Q: The target is the BRCT domain of bovine PAX-interacting protein 1.

Target sequence: ESCQIFFGITACLSQVSPEDRSALWAMLTFHGGGCQLNLNRKCTHLVVPEPKGEKYECALRRASIKIVTPDWVLDCISEKTRKDEALYHP

Starting minibinder: RSLFSPGSRSVAILSPGSSGSAFLLVQVSDRASRRERAVARSRLREVLRRADSIDRLLVLVRIDGPLTEIPFSRGDRARAKREIRRALRRLR

A: Every structure here is computed, and every effect comes from comparing predicted interfaces rather than from measurement.

Q: What happens with P to F at binder position 16 and F to A at position 23?

A: P16 grazes target S2, C3 and K80, while F23 rests against target M27, F30, H31 and I77. Predicted affinity is lower, so the starting design remains the parent sequence. No reliable pose emerges, and neither substitution can be singled out.

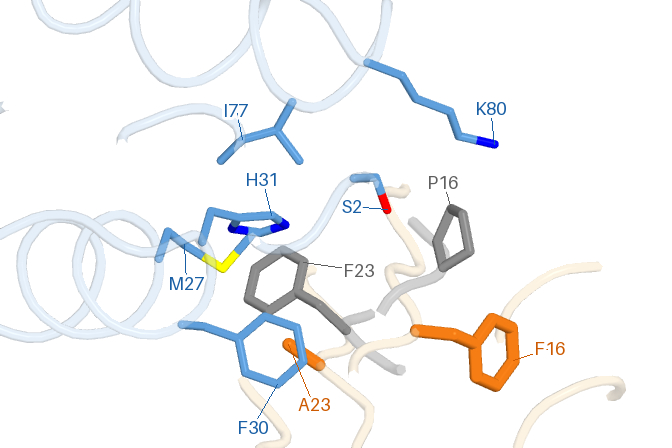
F23A and P16F, old side chains gray and new ones orange, with target S2, M27, F30, H31, I77 and K80 in blue. Throughout, dashed lines are the polar contacts of just the one model drawn; only those that persist from model to model count as bonds in the text.

Q: What about P to D at position 16 and L to E at position 60?

A: P16 has those same light contacts, and L60, on the third strand, sits against target A23. This candidate has much lower predicted affinity and cannot be placed with confidence. A charge facing alanine's methyl group may be costly, though either substitution could contribute.

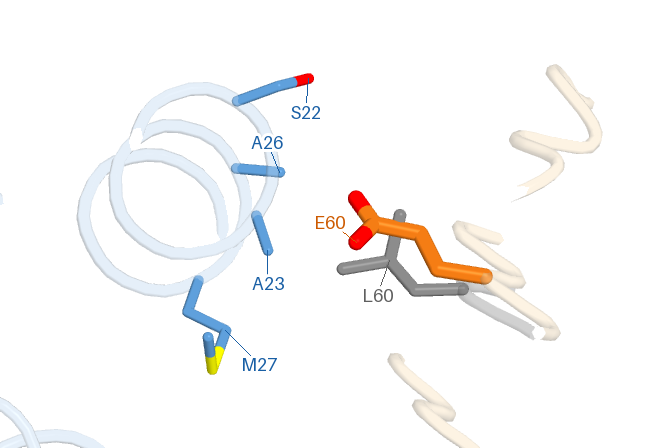
L60E overlaid on the parent pose, near target S22, A23, A26 and M27.

Q: And F to W at position 23 with L to K at position 67?

A: F23 covers the patch around target F30. L67, in a loop, touches target E19 and A23 and makes a backbone hydrogen bond to E19. Predicted affinity is far lower. Two contact sites change together, and there is no dependable structure to separate their effects.

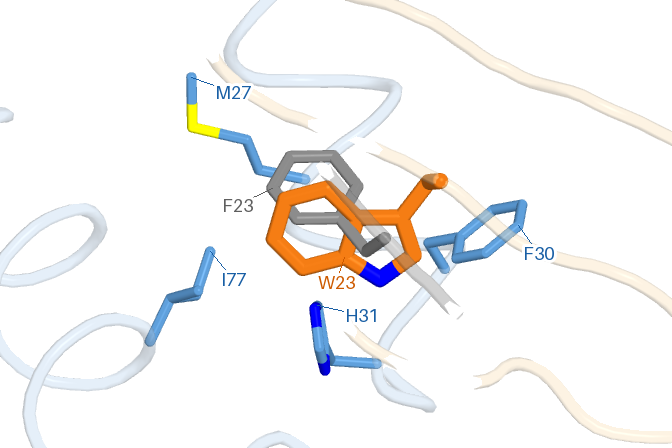
F23W beside target M27, F30, H31 and I77.

Q: How do F to E at position 4 and L to F at position 58 fare?

A: F4, in a loop, brushes target D20 and A23, and L58, on the third strand, lies against target A26 and F30. The pair gives much lower predicted affinity and an uncertain pose. Repulsion from target D20 or crowding by the new ring are both possible.

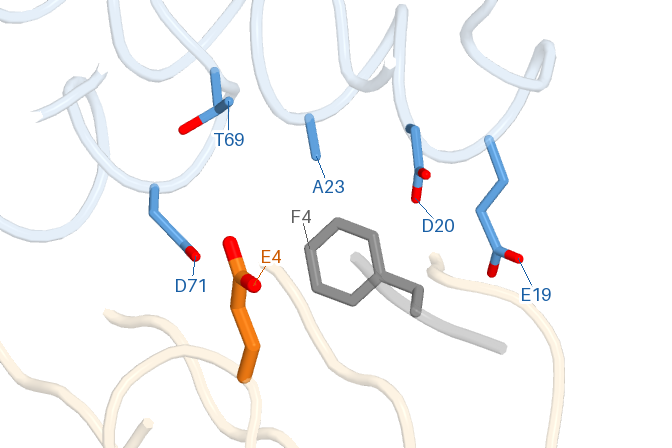
F4E overlaid on the parent pose, near target E19, D20 and A23.

Q: What of F to N at position 23 and R to H at position 56?

A: Both old residues lean on target F30, with F23 also reaching target M27, H31 and I77. Predicted affinity comes out far lower. Without a trustworthy pose, the cause stays open.

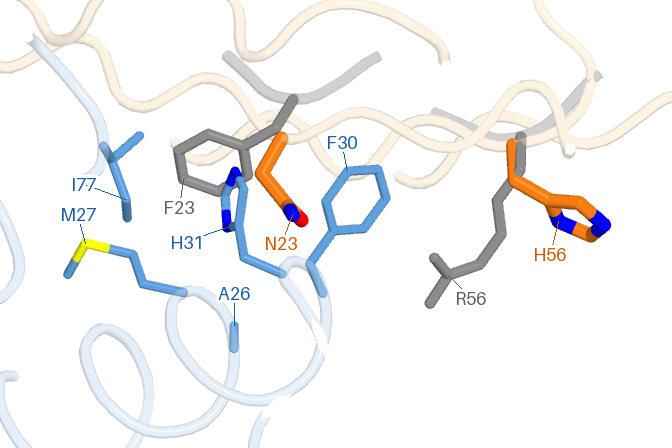
F23N and R56H overlaid on the parent pose, near target M27, F30 and H31.

Q: And R to A at position 56 with I to A at position 84?

A: R56 touches target F30, while I84, in the second helix, has no stable target contact. Predicted affinity is essentially unchanged, and the parent sequence stays. Neither alanine engages the target, but binder R9 picks up target L74 and binder E69 hydrogen-bonds to target S22. R56 seems dispensable here, perhaps because those gains compensate.

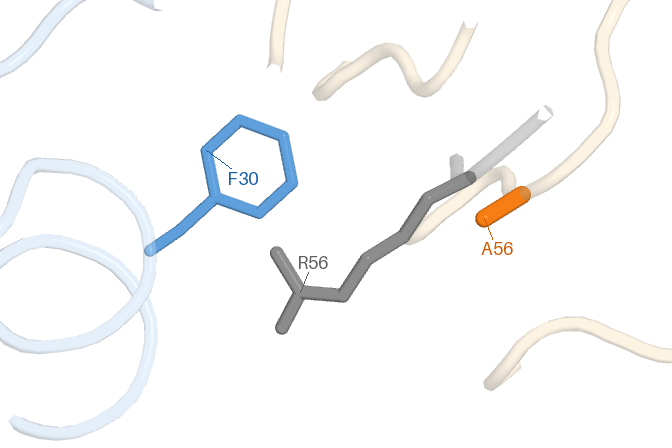
R56A beside target F30.

Q: What does L to E at position 60 do alone?

A: It replaces the leucine lying on target A23, and predicted affinity is much lower, with no reliable pose. This substitution is therefore damaging by itself, probably because a carboxylate must shed water to sit on a nonpolar helix surface.

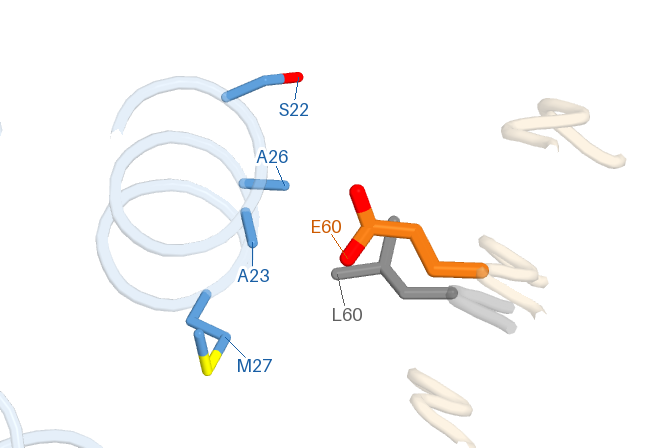
L60E overlaid on the parent pose, facing target S22, A23, A26 and M27.

Q: What about G to S at position 17 and S to G at position 18?

A: Both sit where the first strand ends, in faint contact with target C3. Predicted affinity is higher, and this candidate becomes the parent sequence. Binder S17 grazes target E1 and C3, G18 makes no lasting contact, and binder L67 loses target A23. These contacts do not explain the gain, though moving the flexible glycine might ease the turn.

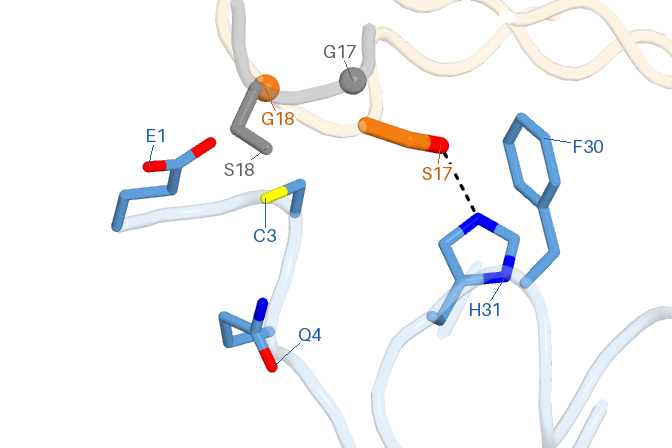
G17S and S18G near target E1, C3 and Q4.

Q: How about S to N at position 2 and L to A at position 60?

A: Binder S2 skims target D20, and L60 now contacts target A23 and M27. The result is far lower predicted affinity, with the pose unresolved. Alanine may be too short to cover that patch, though its effect is not isolated.

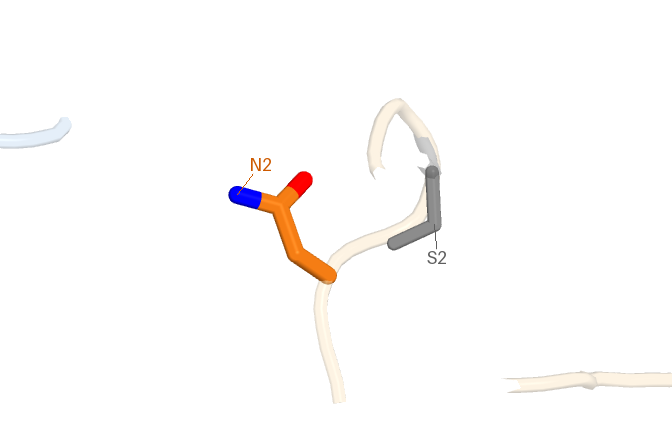
S2N overlaid on the parent pose, with no target residue close enough to draw.

Q: And P to L at position 16 with S to D at position 73?

A: P16 rests on target K80, while the loop residue S73 has no regular partner on the target. Predicted affinity is higher, so both substitutions join the parent sequence. L16 lightly touches target S2 and K80, D73 stays unengaged, and binder L67 regains target A23. Removing proline may suit the strand, but the credit cannot be divided.

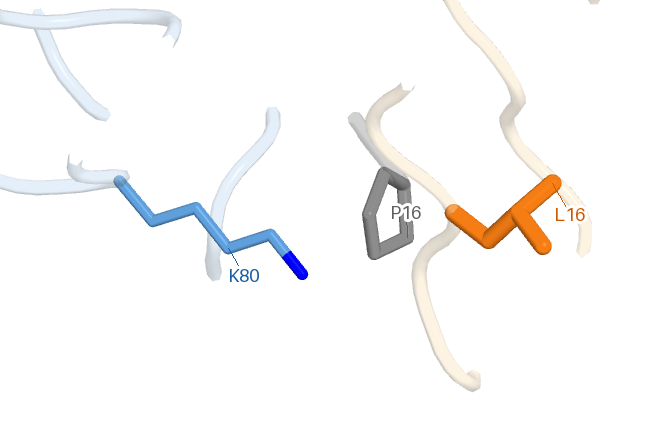
P16L beside target K80.

Q: What comes of L to F at position 57 and L to E at position 60?

A: L57 grazes target F30, and L60 covers target A23 and M27. Predicted affinity is much lower, and placement is uncertain. The glutamate is the likely cause, given its effect alone.

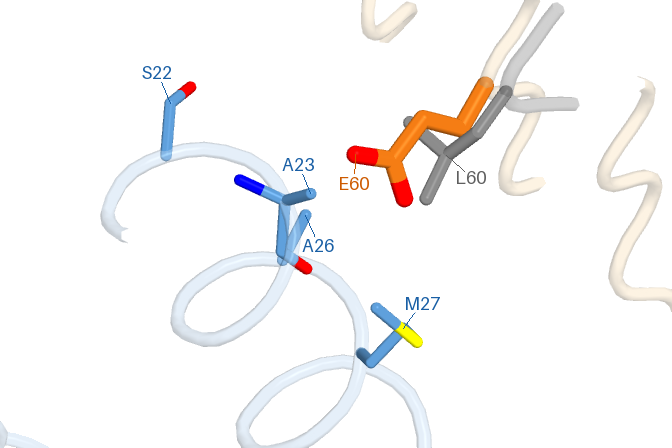
L60E overlaid on the parent pose, with target S22, A23, A26 and M27.

Q: What about L to K at position 67 by itself?

A: L67 lies against target E19 and A23, with its backbone hydrogen bond to E19. This candidate's predicted affinity is lower. Lysine holds no consistent contact, and the salt bridge from binder R62 to target E19 also disappears. Leucine probably seats this loop in a way that a positive charge cannot, even near an acidic residue.

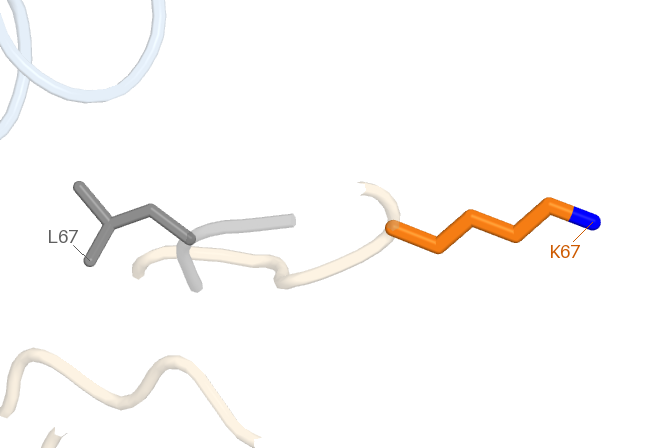
L67K, with the parent binder overlaid on the new pose and no target residue close enough to draw.

Q: And S to A at position 5 together with L to K at position 67?

A: S5 has no persistent target contact, and L67 holds target E19 and A23. Again, predicted affinity is lower. Neither new residue engages, and the binder shifts: its L3, R9 and I13 gain contacts with target D20, D75 and I77, while its F23 loses target I77 and its R56 loses target F30. The lysine could account for the decline.

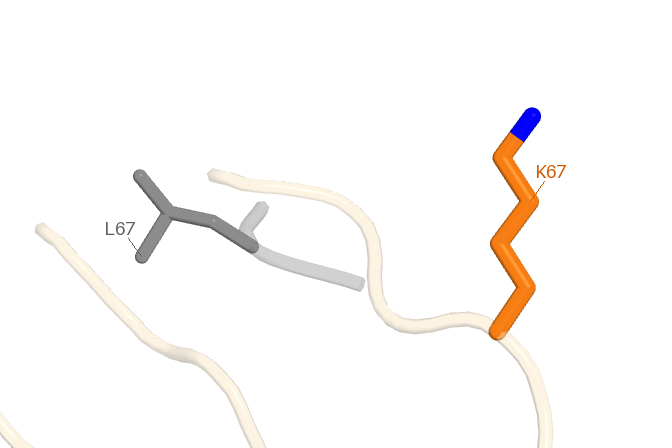
L67K, with the parent binder superimposed on the new pose and no target residue within drawing range.

Q: How do P to K at position 66 and L to R at position 67 do?

A: P66 brushes target E19, next to L67's hold on target E19 and A23. Predicted affinity ends up far lower. K66 loses contact, R67 touches target E19 and hydrogen-bonds to target S22, and binder R62 loses its bridge to E19. The new bond apparently cannot replace the arrangement around leucine.

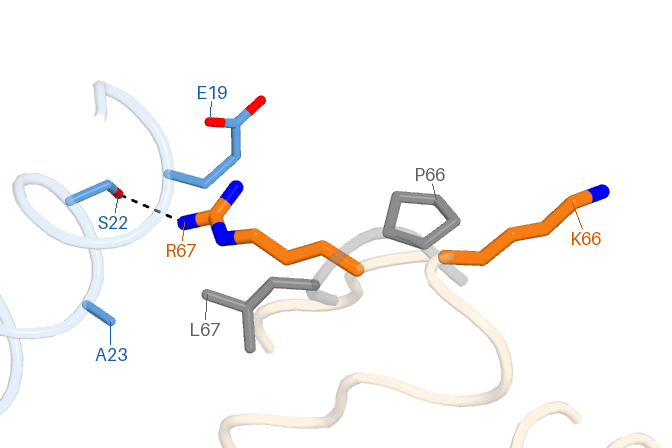
L67R and P66K near target E19, S22 and A23.

Q: What does F to S at position 23 do?

A: F23, on the second strand, spans target M27, F30, H31 and I77. Predicted affinity is higher, making this the parent sequence. Serine still touches target F30 and hydrogen-bonds to target H31. Binder R9 gains a salt bridge to target D71, binder I13 meets target I77, and binder L16 forms a backbone hydrogen bond to target K80.

A small hydroxyl may satisfy the histidine while letting the sheet settle. Alanine lacks that group, and asparagine and tryptophan are larger, although those all came with second substitutions in an earlier parent sequence.

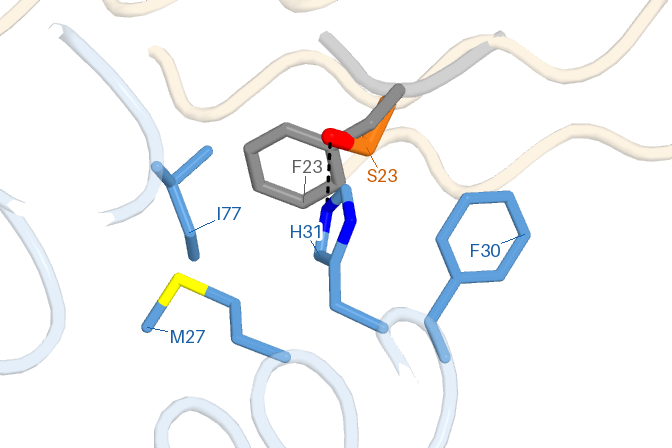
F23S beside target M27, F30, H31 and I77.

Q: And F to W at position 4?

A: In this parent sequence, F4 nestles among target D20, L24, M27, P70 and L74, with a backbone hydrogen bond to D20. Tryptophan gives much lower predicted affinity. It hydrogen-bonds to target D20 but rests only against D20 and A23. Binder S2 gains a bond to target D20, and binder L58 loses target M27. The larger ring seems not to fit the hydrophobic pocket.

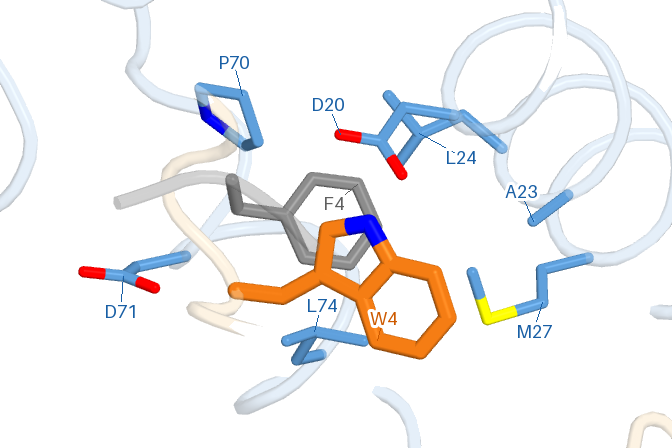
F4W with target D20, A23, L24, M27, P70 and L74.

Q: What about S to R at position 21 and L to R at position 67?

A: S21 skims target F30, and L67 sits on target E19 and A23. Predicted affinity is far lower. R21 reaches target C3 and bonds to the backbone of target F30, while binder R56 loses its own bond there. Binder L60 gains target M27, but R67 disengages. Losing leucine is a plausible cause, and the arginines at 21 and 56 may also compete.

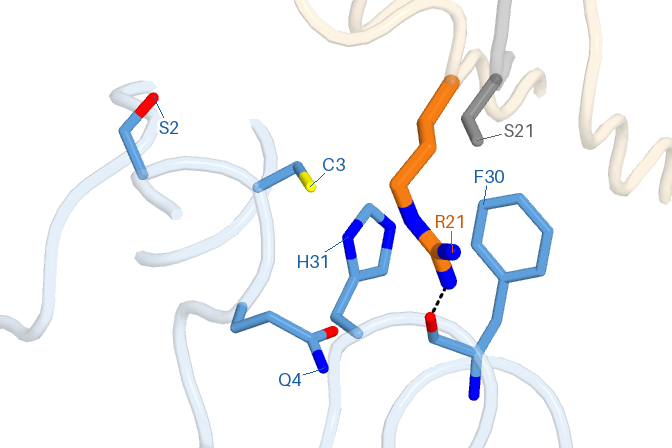
S21R near target C3, F30 and H31.

Q: And S to D at position 17 with E to I at position 69?

A: S17 grazes target E1, S2 and C3, while E69 has no stable target contact. Lower predicted affinity follows. D17 meets target C3, I69 meets target S22, and binder S15 bonds to the backbone of target I77, but binder I13 loses I77. That loss, or an acid near target E1, may outweigh the gains.

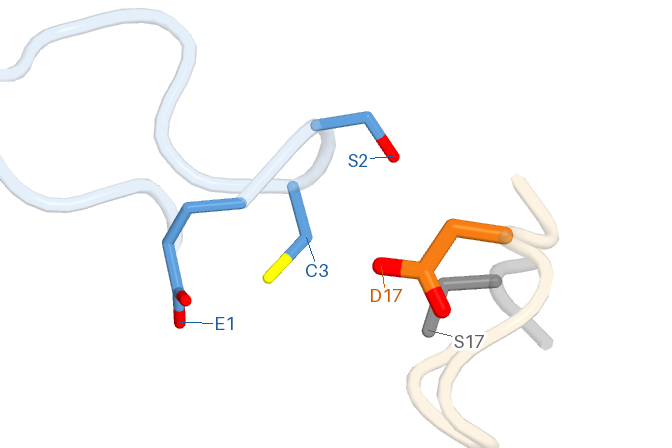
S17D beside target E1, S2 and C3.

Q: What happens with I to S at position 13 and L to N at position 67?

A: I13, on the first strand, lies against target L74, I77 and S78, and L67 against target E19 and A23. Predicted affinity is much lower. S13 only brushes target S78, and N67 has no lasting contact. Binder F4 loses target L24 and L74, and binder L16 loses its bond to target K80. New contacts from binder S2, L3 and L60 seemingly cannot make up for the missing hydrophobic side chains.

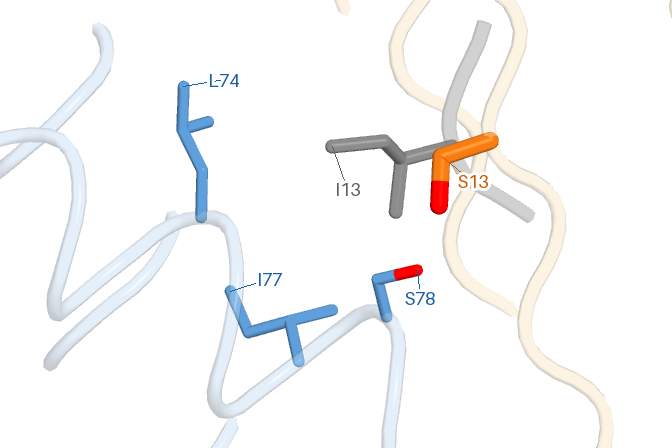
I13S beside target L74, I77 and S78.

Q: Which design comes out best overall?

A: The one carrying G to S at position 17, S to G at 18, P to L at 16, S to D at 73 and F to S at 23. Its predicted affinity is much higher than the starting design's, and its interface is modelled with confidence.

Final sequence: RSLFSPGSRSVAILSLSGSGSASLLVQVSDRASRRERAVARSRLREVLRRADSIDRLLVLVRIDGPLTEIPFDRGDRARAKREIRRALRRLR

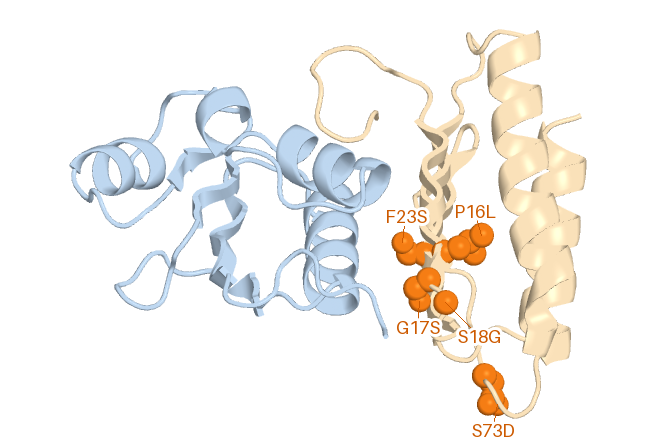
The final complex, target pale blue and binder pale orange, with side chains that differ from the start as orange spheres.

Q: So what does this target want from a binder?

A: The predictions favor well-sized hydrophobic side chains against its helices: binder F4 in the pocket of target L24, M27, P70 and L74, binder L60 on target A23, and binder L67 on target E19 and A23. Binder I13, near target I77, and binder L58, on target A26, M27 and F30, extend that surface, though neither is tested alone.

Around these, the predictions favor a small hydrogen-bonding residue, serine, at binder position 23 facing target H31. The best model also has salt bridges from binder R9 to target D71 and from binder R62 to target E19 and D20. The predictions disfavor tryptophan at binder position 4, glutamate and probably alanine at 60, and charged or polar replacements at 67, even when new contacts appear elsewhere.